Substitutions in a nanobody against Chironomidae CLUMA_CG000082

The target is CLUMA_CG000082, isoform A, from Chironomidae, or possibly one domain of it: MNSEEEVPFWIPFHGEIIPKNTVKGGKENNQKLYIGRSHHHGSLTPGKVLESERNCIIPWGTISNVKEDFEILICSTNYNWVAAENGSVPINAFPAGHSEQGETLFIGRVFHEGSLIVGKIQQSHRVCYIPHNDEELNFCKYEVLVV

The starting binder is a 126-residue nanobody (VHH): QVQLQESGGGLVQAGGSLTLSCAVSGLTVSDYDMGWFRQAPGKEREFVAAIQSGNGNTYYTDSVKGRFTISRDNAKNTVFLQMNSLKPEDTAVYYCAADDLQILQNPSYGPLFDYWGQGTQVTVSS

Backbone model:
Amino acid sequence: MNSEEEVPFWIPFHGEIIPKNTVKGGKENNQKLYIGRSHHHGSLTPGKVLESERNCIIPWGTISNVKEDFEILICSTNYNWVAAENGSVPINAFPAGHSEQGETLFIGRVFHEGSLIVGKIQQSHRVCYIPHNDEELNFCKYEVLVV
Amino acid sequence: QVQLQESGGGLVQAGGSLTLSCAVSGLTVSDYDMGWFRQAPGKEREFVAAIQSGNGNTYYTDSVKGRFTISRDNAKNTVFLQMNSLKPEDTAVYYCAADDLQILQNPSYGPLFDYWGQGTQVTVSS
Repeated sequence: MNSEEEVPFWIPFHGEIIPKNTVKGGKENNQKLYIGRSHHHGSLTPGKVLESERNCIIPWGTISNVKEDFEILICSTNYNWVAAENGSVPINAFPAGHSEQGETLFIGRVFHEGSLIVGKIQQSHRVCYIPHNDEELNFCKYEVLVV
Repeated sequence: QVQLQESGGGLVQAGGSLTLSCAVSGLTVSDYDMGWFRQAPGKEREFVAAIQSGNGNTYYTDSVKGRFTISRDNAKNTVFLQMNSLKPEDTAVYYCAADDLQILQNPSYGPLFDYWGQGTQVTVSS
């Protein structure tokens, strides 16, 4: 039997009730962050979904970009976070999208100023980018979502 | 709704032992990272021990390694902290906590735990 509940999958999300098995990626300002992705200027870019605001914020183009049309990540099976650095990702890293030039993007998270914030890993840039305070910050040390 | 209820605290002489229990409702302890934290008067809450969801790997702060053991009983949905060779500096309120963010790999993530119990007092007299 092969079903969507056996692997991570994306569903469109429009601010309704957070679905069962939505992947919990972090926490910022005492609210849970989920994992989203959205199309932006030819990319499909992962970012954070805010539990309270029910919108997705993606790091792209040096800024945080608020997206109202986005997908949210569902996974009913085991997943883990693995420390990595300098653009590296493990063999079992979950591919979550692509840059505007077609490079695969992976989901990362970074602990920053007391928050654990979801963003994108771009291997050629050797960093994980996170959306924070209207900016796109970058870090060479991060954790990678693996499945 | 999730509830974590600690018990088993009390007064004990240095060198003695206590077992703390955390009875959990509203979540399944094996699906969550479960931890113990403590707070002495006038100090910040600090990490003591944790047991990882699923695989059961355990983590301890250095000052308790070899003296404290965290465990869980999935049938009773309960987490335990066995405290041996107690010292006066172990005196604190001990809190049970739960989290599903998989943050045990970095002790600095301790403040991110989502669910907390009300605490149980442990007093170690000399």

The site lies largely on strands of the target. It offers positive charge at K24, K27, K32 and R109, a hydrophobic patch at F111 and L116 with acidic E143 nearby, and a loop-to-strand stretch from N78 to W81. Numbering is sequential along each chain and follows no antibody scheme.

The starting nanobody engages this site through CDR3. Binder D100 and D114 pair with the target lysines, L101 rests against target K24, G26 and K32, and Q102 reaches target Y79, W81 and R109. Binder Y109 and L112 cover the hydrophobic patch. All structures and binding changes here are computational predictions, and none is confirmed by measurement.

1. If L101→G + L112→F goes ahead, the starting design is predicted to remain the better binder. Binder L101 normally lies against target K24, G26 and K32, and binder L112 against target K27, F111 and L116. The mutant cannot be placed reliably, so there are no new contacts to compare. Glycine removes a side chain and loosens the loop, while phenylalanine needs more room than leucine, and either could be the problem.

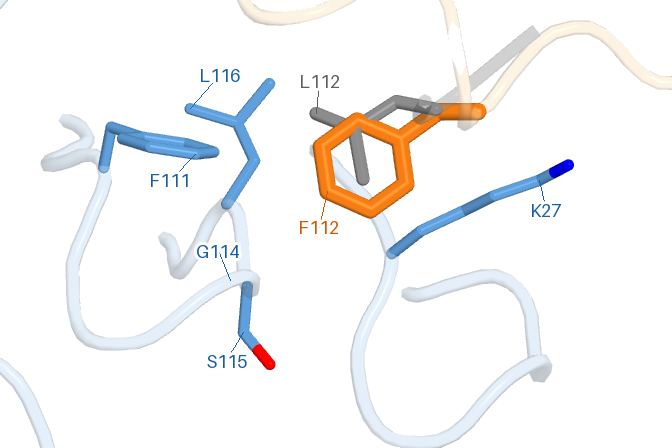
Binder L112→F near target K27, F111 and L116, with the old side chain in gray, the new one in orange and target residues in blue. Here and below, any dashes link polar atoms that lie close in one sampled model; the text goes by what most predictions agree on, which may be fewer bonds.

2. A quick pass on Q102→G + F113→V: it seems to help predicted binding. Binder Q102 gives up its packing on target Y79 and W81 and its hydrogen bonds to Y79 and R109, leaving a glycine that only grazes target R109. Binder F113 brushes target K27, whereas valine has no lasting contact. The salt bridge from binder D100 to target K24 also goes. These losses do not explain the gain, but this mutant becomes the current lead.

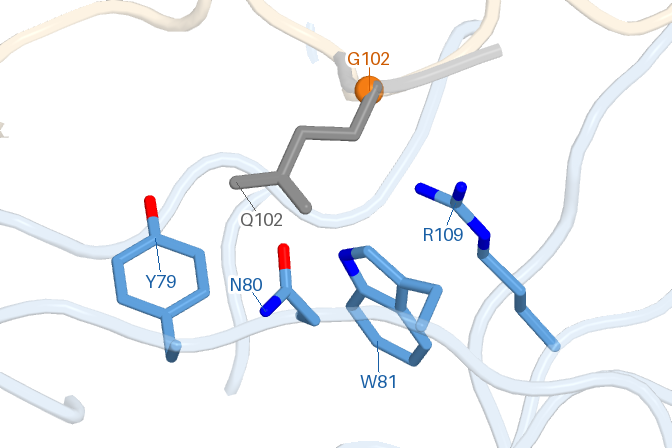
Binder Q102→G beside target Y79, N80, W81 and R109.

3. Here I103→Q + D114→K is examined, and predicted binding is greatly diminished. Binder I103 only skims target R109 and L116, but binder D114 forms salt bridges with target K27 and K32. No dependable bound structure emerges for the mutant. Putting a lysine opposite those lysines plausibly turns attraction into repulsion, although the polar substitution at 103 may contribute too.

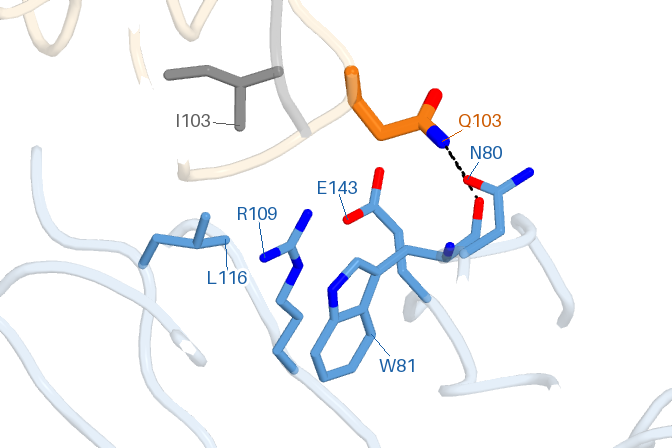
Binder I103→Q with target W81, R109, L116 and E143.

4. For the Y109→D + D114→Y mutant, modelled binding deteriorates sharply. Binder Y109 lies on target F111 and L116 and hydrogen-bonds to E143. Aspartate loses all of that and brings a negative charge close to the same glutamate. Tyrosine at binder 114 still touches target K27 and K32 but cannot form salt bridges. New hydrogen bonds, from binder S53 to target N78 and binder N106 to target W81, evidently do not compensate.

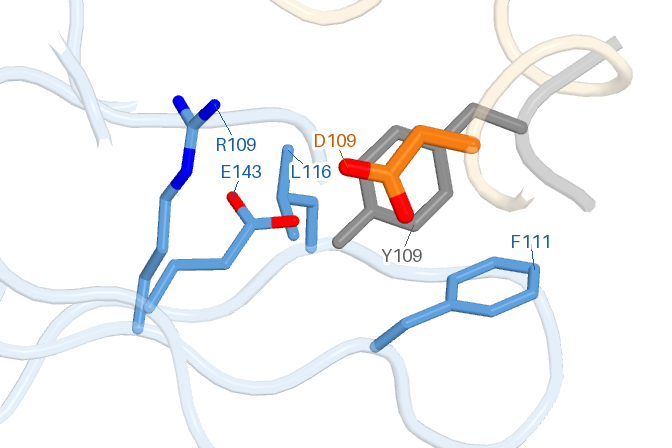
Binder Y109→D among target R109, F111, L116 and E143.

5. The sequence containing Y109→E + L112→M is predicted to bind far more loosely than the current lead. Both new side chains reach target F111, and methionine keeps target K27, but neither covers target L116. Glutamate also replaces the hydrogen bond to target E143 with a close approach of like charges. Repulsion and poorer hydrophobic coverage probably outweigh the salt bridge that binder D100 regains with target K24.

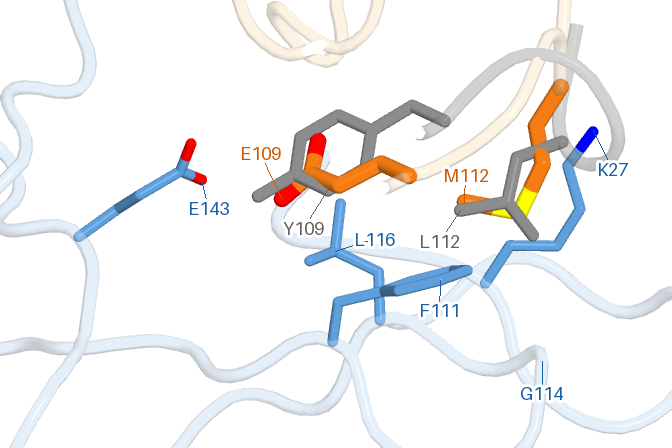
Binder Y109→E + L112→M with target K27, F111, L116 and E143.

6. If Y59→F + L112→I goes ahead, the current lead is expected to be roughly matched as a binder. In CDR2, Y59 has only a glancing contact with target N80, which phenylalanine drops. Isoleucine at binder 112 stays on target F111 and L116 and trades packing against target K27 for a backbone hydrogen bond to it. Another branched hydrophobe thus seems acceptable here, but neither substitution is kept.

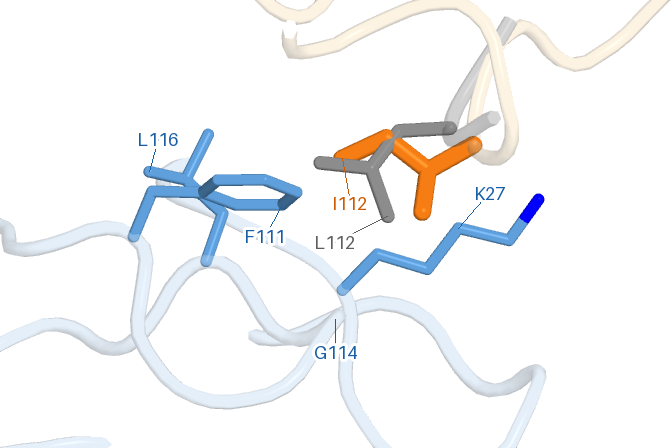
Binder L112→I beside target K27, F111, G114 and L116.

7. A quick pass on L101→A + Y109→L: it seems binding-neutral in the prediction. Alanine loses the packing on target K24 and G26 but keeps the backbone hydrogen bond to target R109. Leucine at binder 109 still covers target F111 and L116, without bonding to E143, which suggests that hydrophobic coverage matters more than the tyrosine hydroxyl. Elsewhere, binder D114 loses target K32, while binder Q52, D99 and N106 gain polar contacts with target Y79, K27 and E143, respectively. Gains and losses may cancel, and the current lead stays.

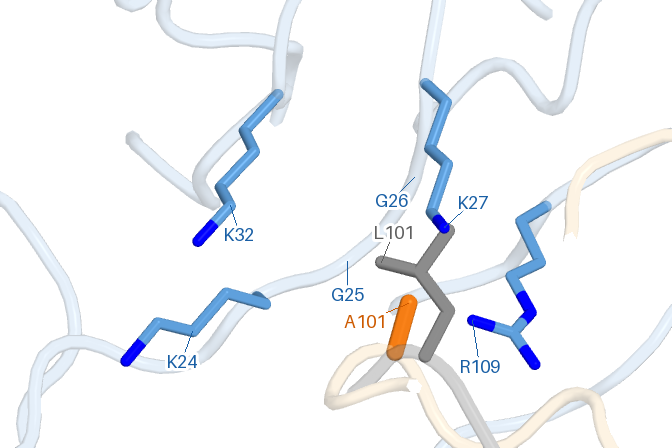
Binder L101→A near target K24, G26, K32 and R109.

8. Here D100→R + D114→F is examined, and computed binding falls steeply. In the current lead, both aspartates pair with target K32, and binder D114 also pairs with target K27. The mutant has no trustworthy docked position, so the explanation rests on chemistry. Removing both acids and adding an arginine probably makes the loop a poor electrostatic match for this lysine-rich surface.

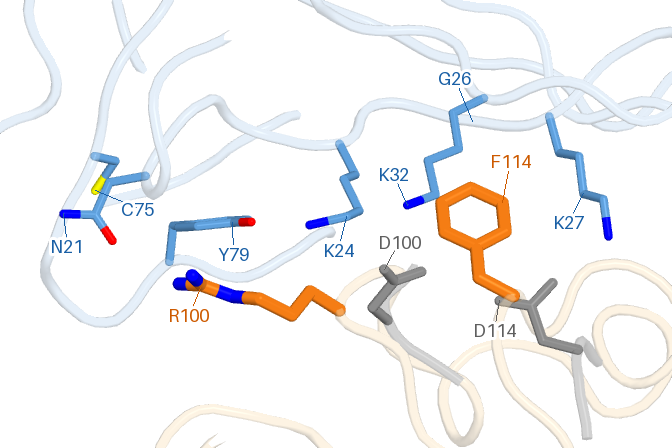
Binder D100→R + D114→F with target K24, K27, K32 and Y79.

9. For the N55→Q + D100→A mutant, binding is predicted to deteriorate. Glutamine at binder 55 preserves the hydrogen bond and packing with target N78. Alanine at binder 100 still touches target K24 but loses the salt bridge to K32. Binder D114 also lets go of target K32, and binder L112 comes off target K27. Leaving K32 without either acidic partner is the likelier cause, though the substitutions are not tested separately.

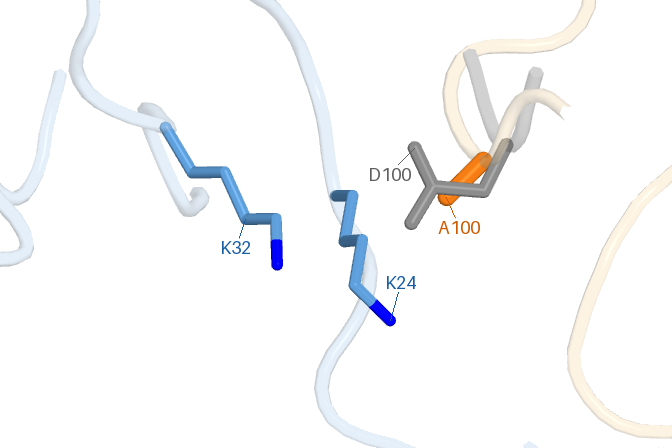
Binder D100→A beside target K24 and K32.

10. The sequence containing Q105→R + P111→N is predicted to bind more tightly. Neither binder position holds a stable target contact before or after, and the only addition is a backbone hydrogen bond from binder S53 to target N78. Replacing proline could let CDR3 settle differently, but the contacts offer no direct explanation. Both substitutions carry forward into the current lead.

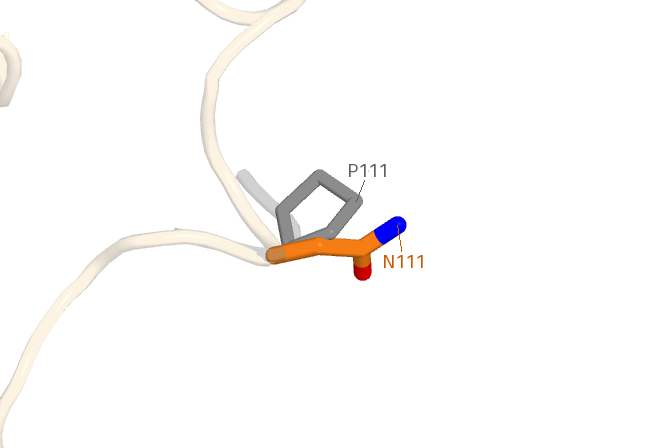
Binder P111→N, with no target residue near enough to be drawn.

11. If S108→A + L112→N goes ahead, the current lead is expected to remain the better binder. Binder S108 has only a faint contact with target F111 to lose. Binder L112, however, spans target K27, F111 and L116, and asparagine retains only F111. Meanwhile, binder N106 replaces Y109 as a hydrogen-bond partner of target E143. Asparagine is close to leucine in shape, so its polarity is a plausible source of the loss.

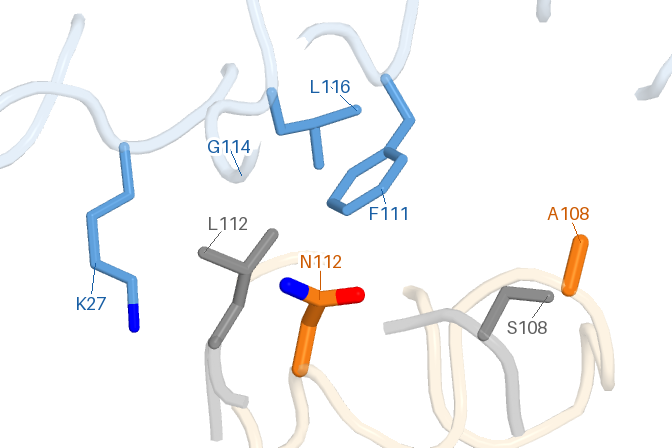
Binder S108→A + L112→N with target K27, F111, G114 and L116.

12. A quick pass on L101→I + G102→Q: it seems to help modelled binding. Isoleucine keeps leucine's contacts and extends the packing to target K27 and K32. The restored glutamine lies against target W81 and hydrogen-bonds to the backbone of target Y79, while its own backbone bonds to target R109. Target K27 also gains a salt bridge from binder D99 and a backbone hydrogen bond from binder L112. This fuller CDR3 fit probably outweighs the backbone bonds that binder S53 and N55 lose with target N78. The pair shares the credit and enters the current lead.

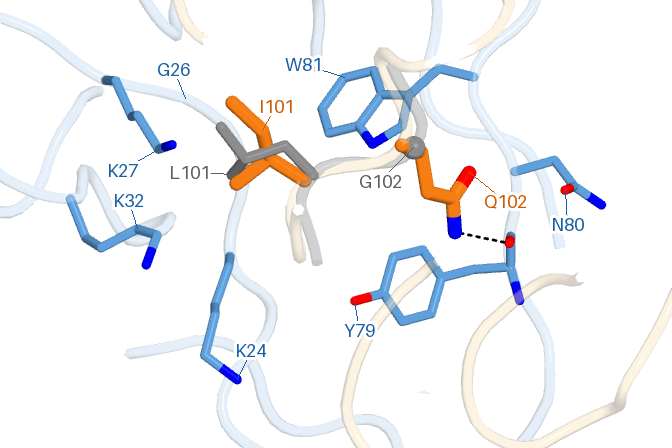
Binder L101→I + G102→Q with target K24, G26, K27, K32, Y79 and W81.

13. Here I103→L + N106→Q is examined, and predicted binding is diminished. Binder I103 lightly touches target R109 and L116, and leucine makes no persistent contact. Binder N106 has no steady partner in the current lead, and glutamine only just reaches target E143. Such marginal differences do not account for the result, though an effect on loop shape is possible.

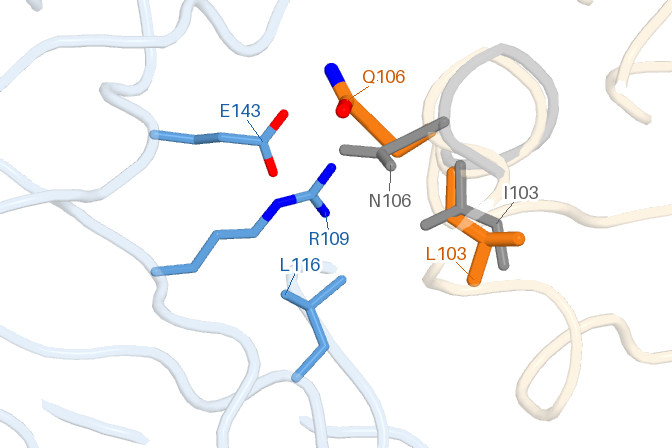
Binder I103→L + N106→Q near target R109, L116 and E143.

14. For the I101→L + V113→Y mutant, computed binding deteriorates severely. Leucine keeps target K24 and G26 but withdraws from K27 and K32, and tyrosine loses valine's slight contact with target K27. That lysine also loses its salt bridge to binder D99 and its hydrogen bond to the backbone of binder L112, while binder Q102 gains packing on target Y79. The loop seems to shift around target K27, but this pair alone cannot show which substitution moves it.

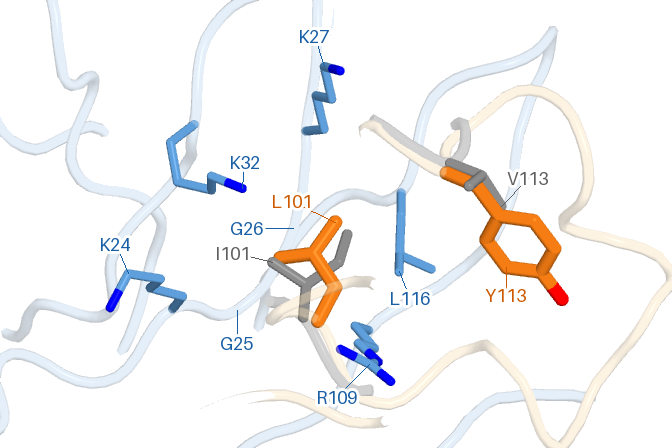
Binder I101→L + V113→Y with target K24, G26, K27, K32 and L116.

15. The sequence containing Y59→M + D99→N is predicted to bind much more loosely. Methionine drops a light contact with target N80, and neutral asparagine loses the salt bridge to target K27. The effects spread: binder N55 loses its hydrogen bond to target N78, and binder I101 loses both its packing on target K32 and its backbone bond to target R109. Binder Q102 picks up packing on target Y79. The wider disturbance may matter more than the missing charge.

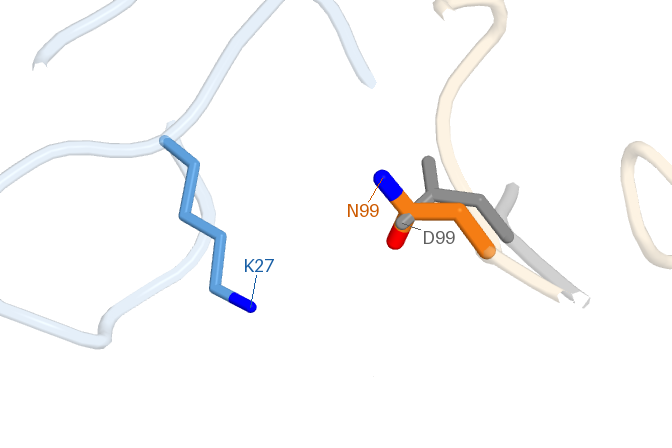
Binder D99→N beside target K27.

16. If D99→S + I101→L goes ahead, the current lead is predicted to be about matched, so it stays. Serine loses the salt bridge to target K27, but leucine here keeps all of isoleucine's contacts. Hydrogen bonds from binder N55 to target N78 and binder L112 to target K27 disappear at no evident cost. The charge on binder D99 therefore looks dispensable in this setting. Because I101→L is tolerated here, V113→Y also becomes the stronger suspect in mutant 14.

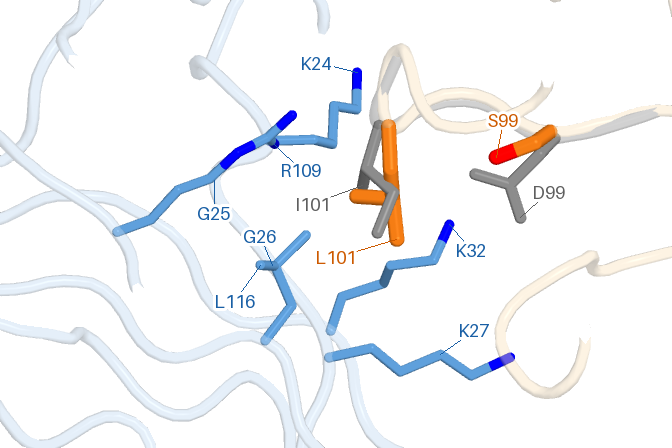
Binder D99→S + I101→L with target K24, G26, K27, K32 and R109.

The best design overall is mutant 12: QVQLQESGGGLVQAGGSLTLSCAVSGLTVSDYDMGWFRQAPGKEREFVAAIQSGNGNTYYTDSVKGRFTISRDNAKNTVFLQMNSLKPEDTAVYYCAADDIQILRNPSYGNLVDYWGQGTQVTVSS

It differs from the start by L101→I + Q105→R + P111→N + F113→V, with Q102 removed and later restored. It is predicted to bind far better than the starting nanobody, and its interface is modelled with confidence. In the final complex, binder N111 hydrogen-bonds to the backbone of target G114, a contact not seen when that substitution first appears. Outside CDR3, binder D31 pairs with target K20, and binder Q52 and N55 hydrogen-bond to target N80 and N78, respectively.

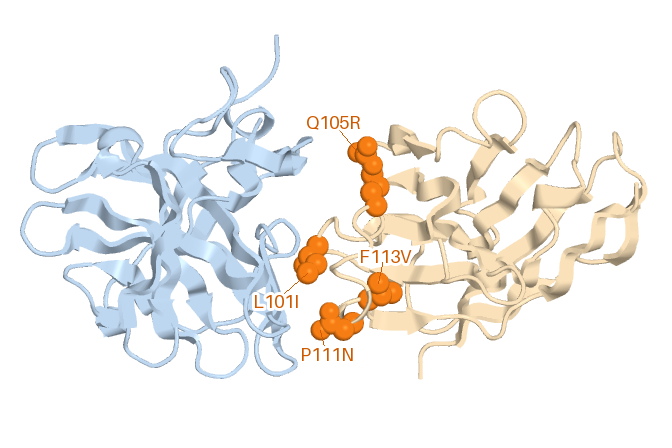
The whole final complex, with the target in pale blue, the binder in pale orange and side chains that differ from the start as orange spheres.

For this target, the predictions favor a CDR3 that combines acids with well-placed hydrophobes. They favor aspartates at binder 100 and 114, facing target K32 and K27, and isoleucine or leucine at 101, lying along target K24 and G26 with its backbone bonded to target R109. Glutamine at binder 102, paired with I101, engages target Y79 and W81, although it is not essential in every background. The target's F111 and L116 patch suits tyrosine or leucine at binder 109 and leucine or isoleucine at 112. Binder R105, N111 and V113 accompany predicted gains for less obvious reasons.

The predictions disfavor an acid at binder 109 next to target E143, removal or reversal of the charges at 100 and 114, and side chains at 112 that leave target L116 uncovered. Glycine at binder 101 and a bulky aromatic at 113 also look risky. Since every mutant changes a pair of positions, each of these single-position preferences is an inference.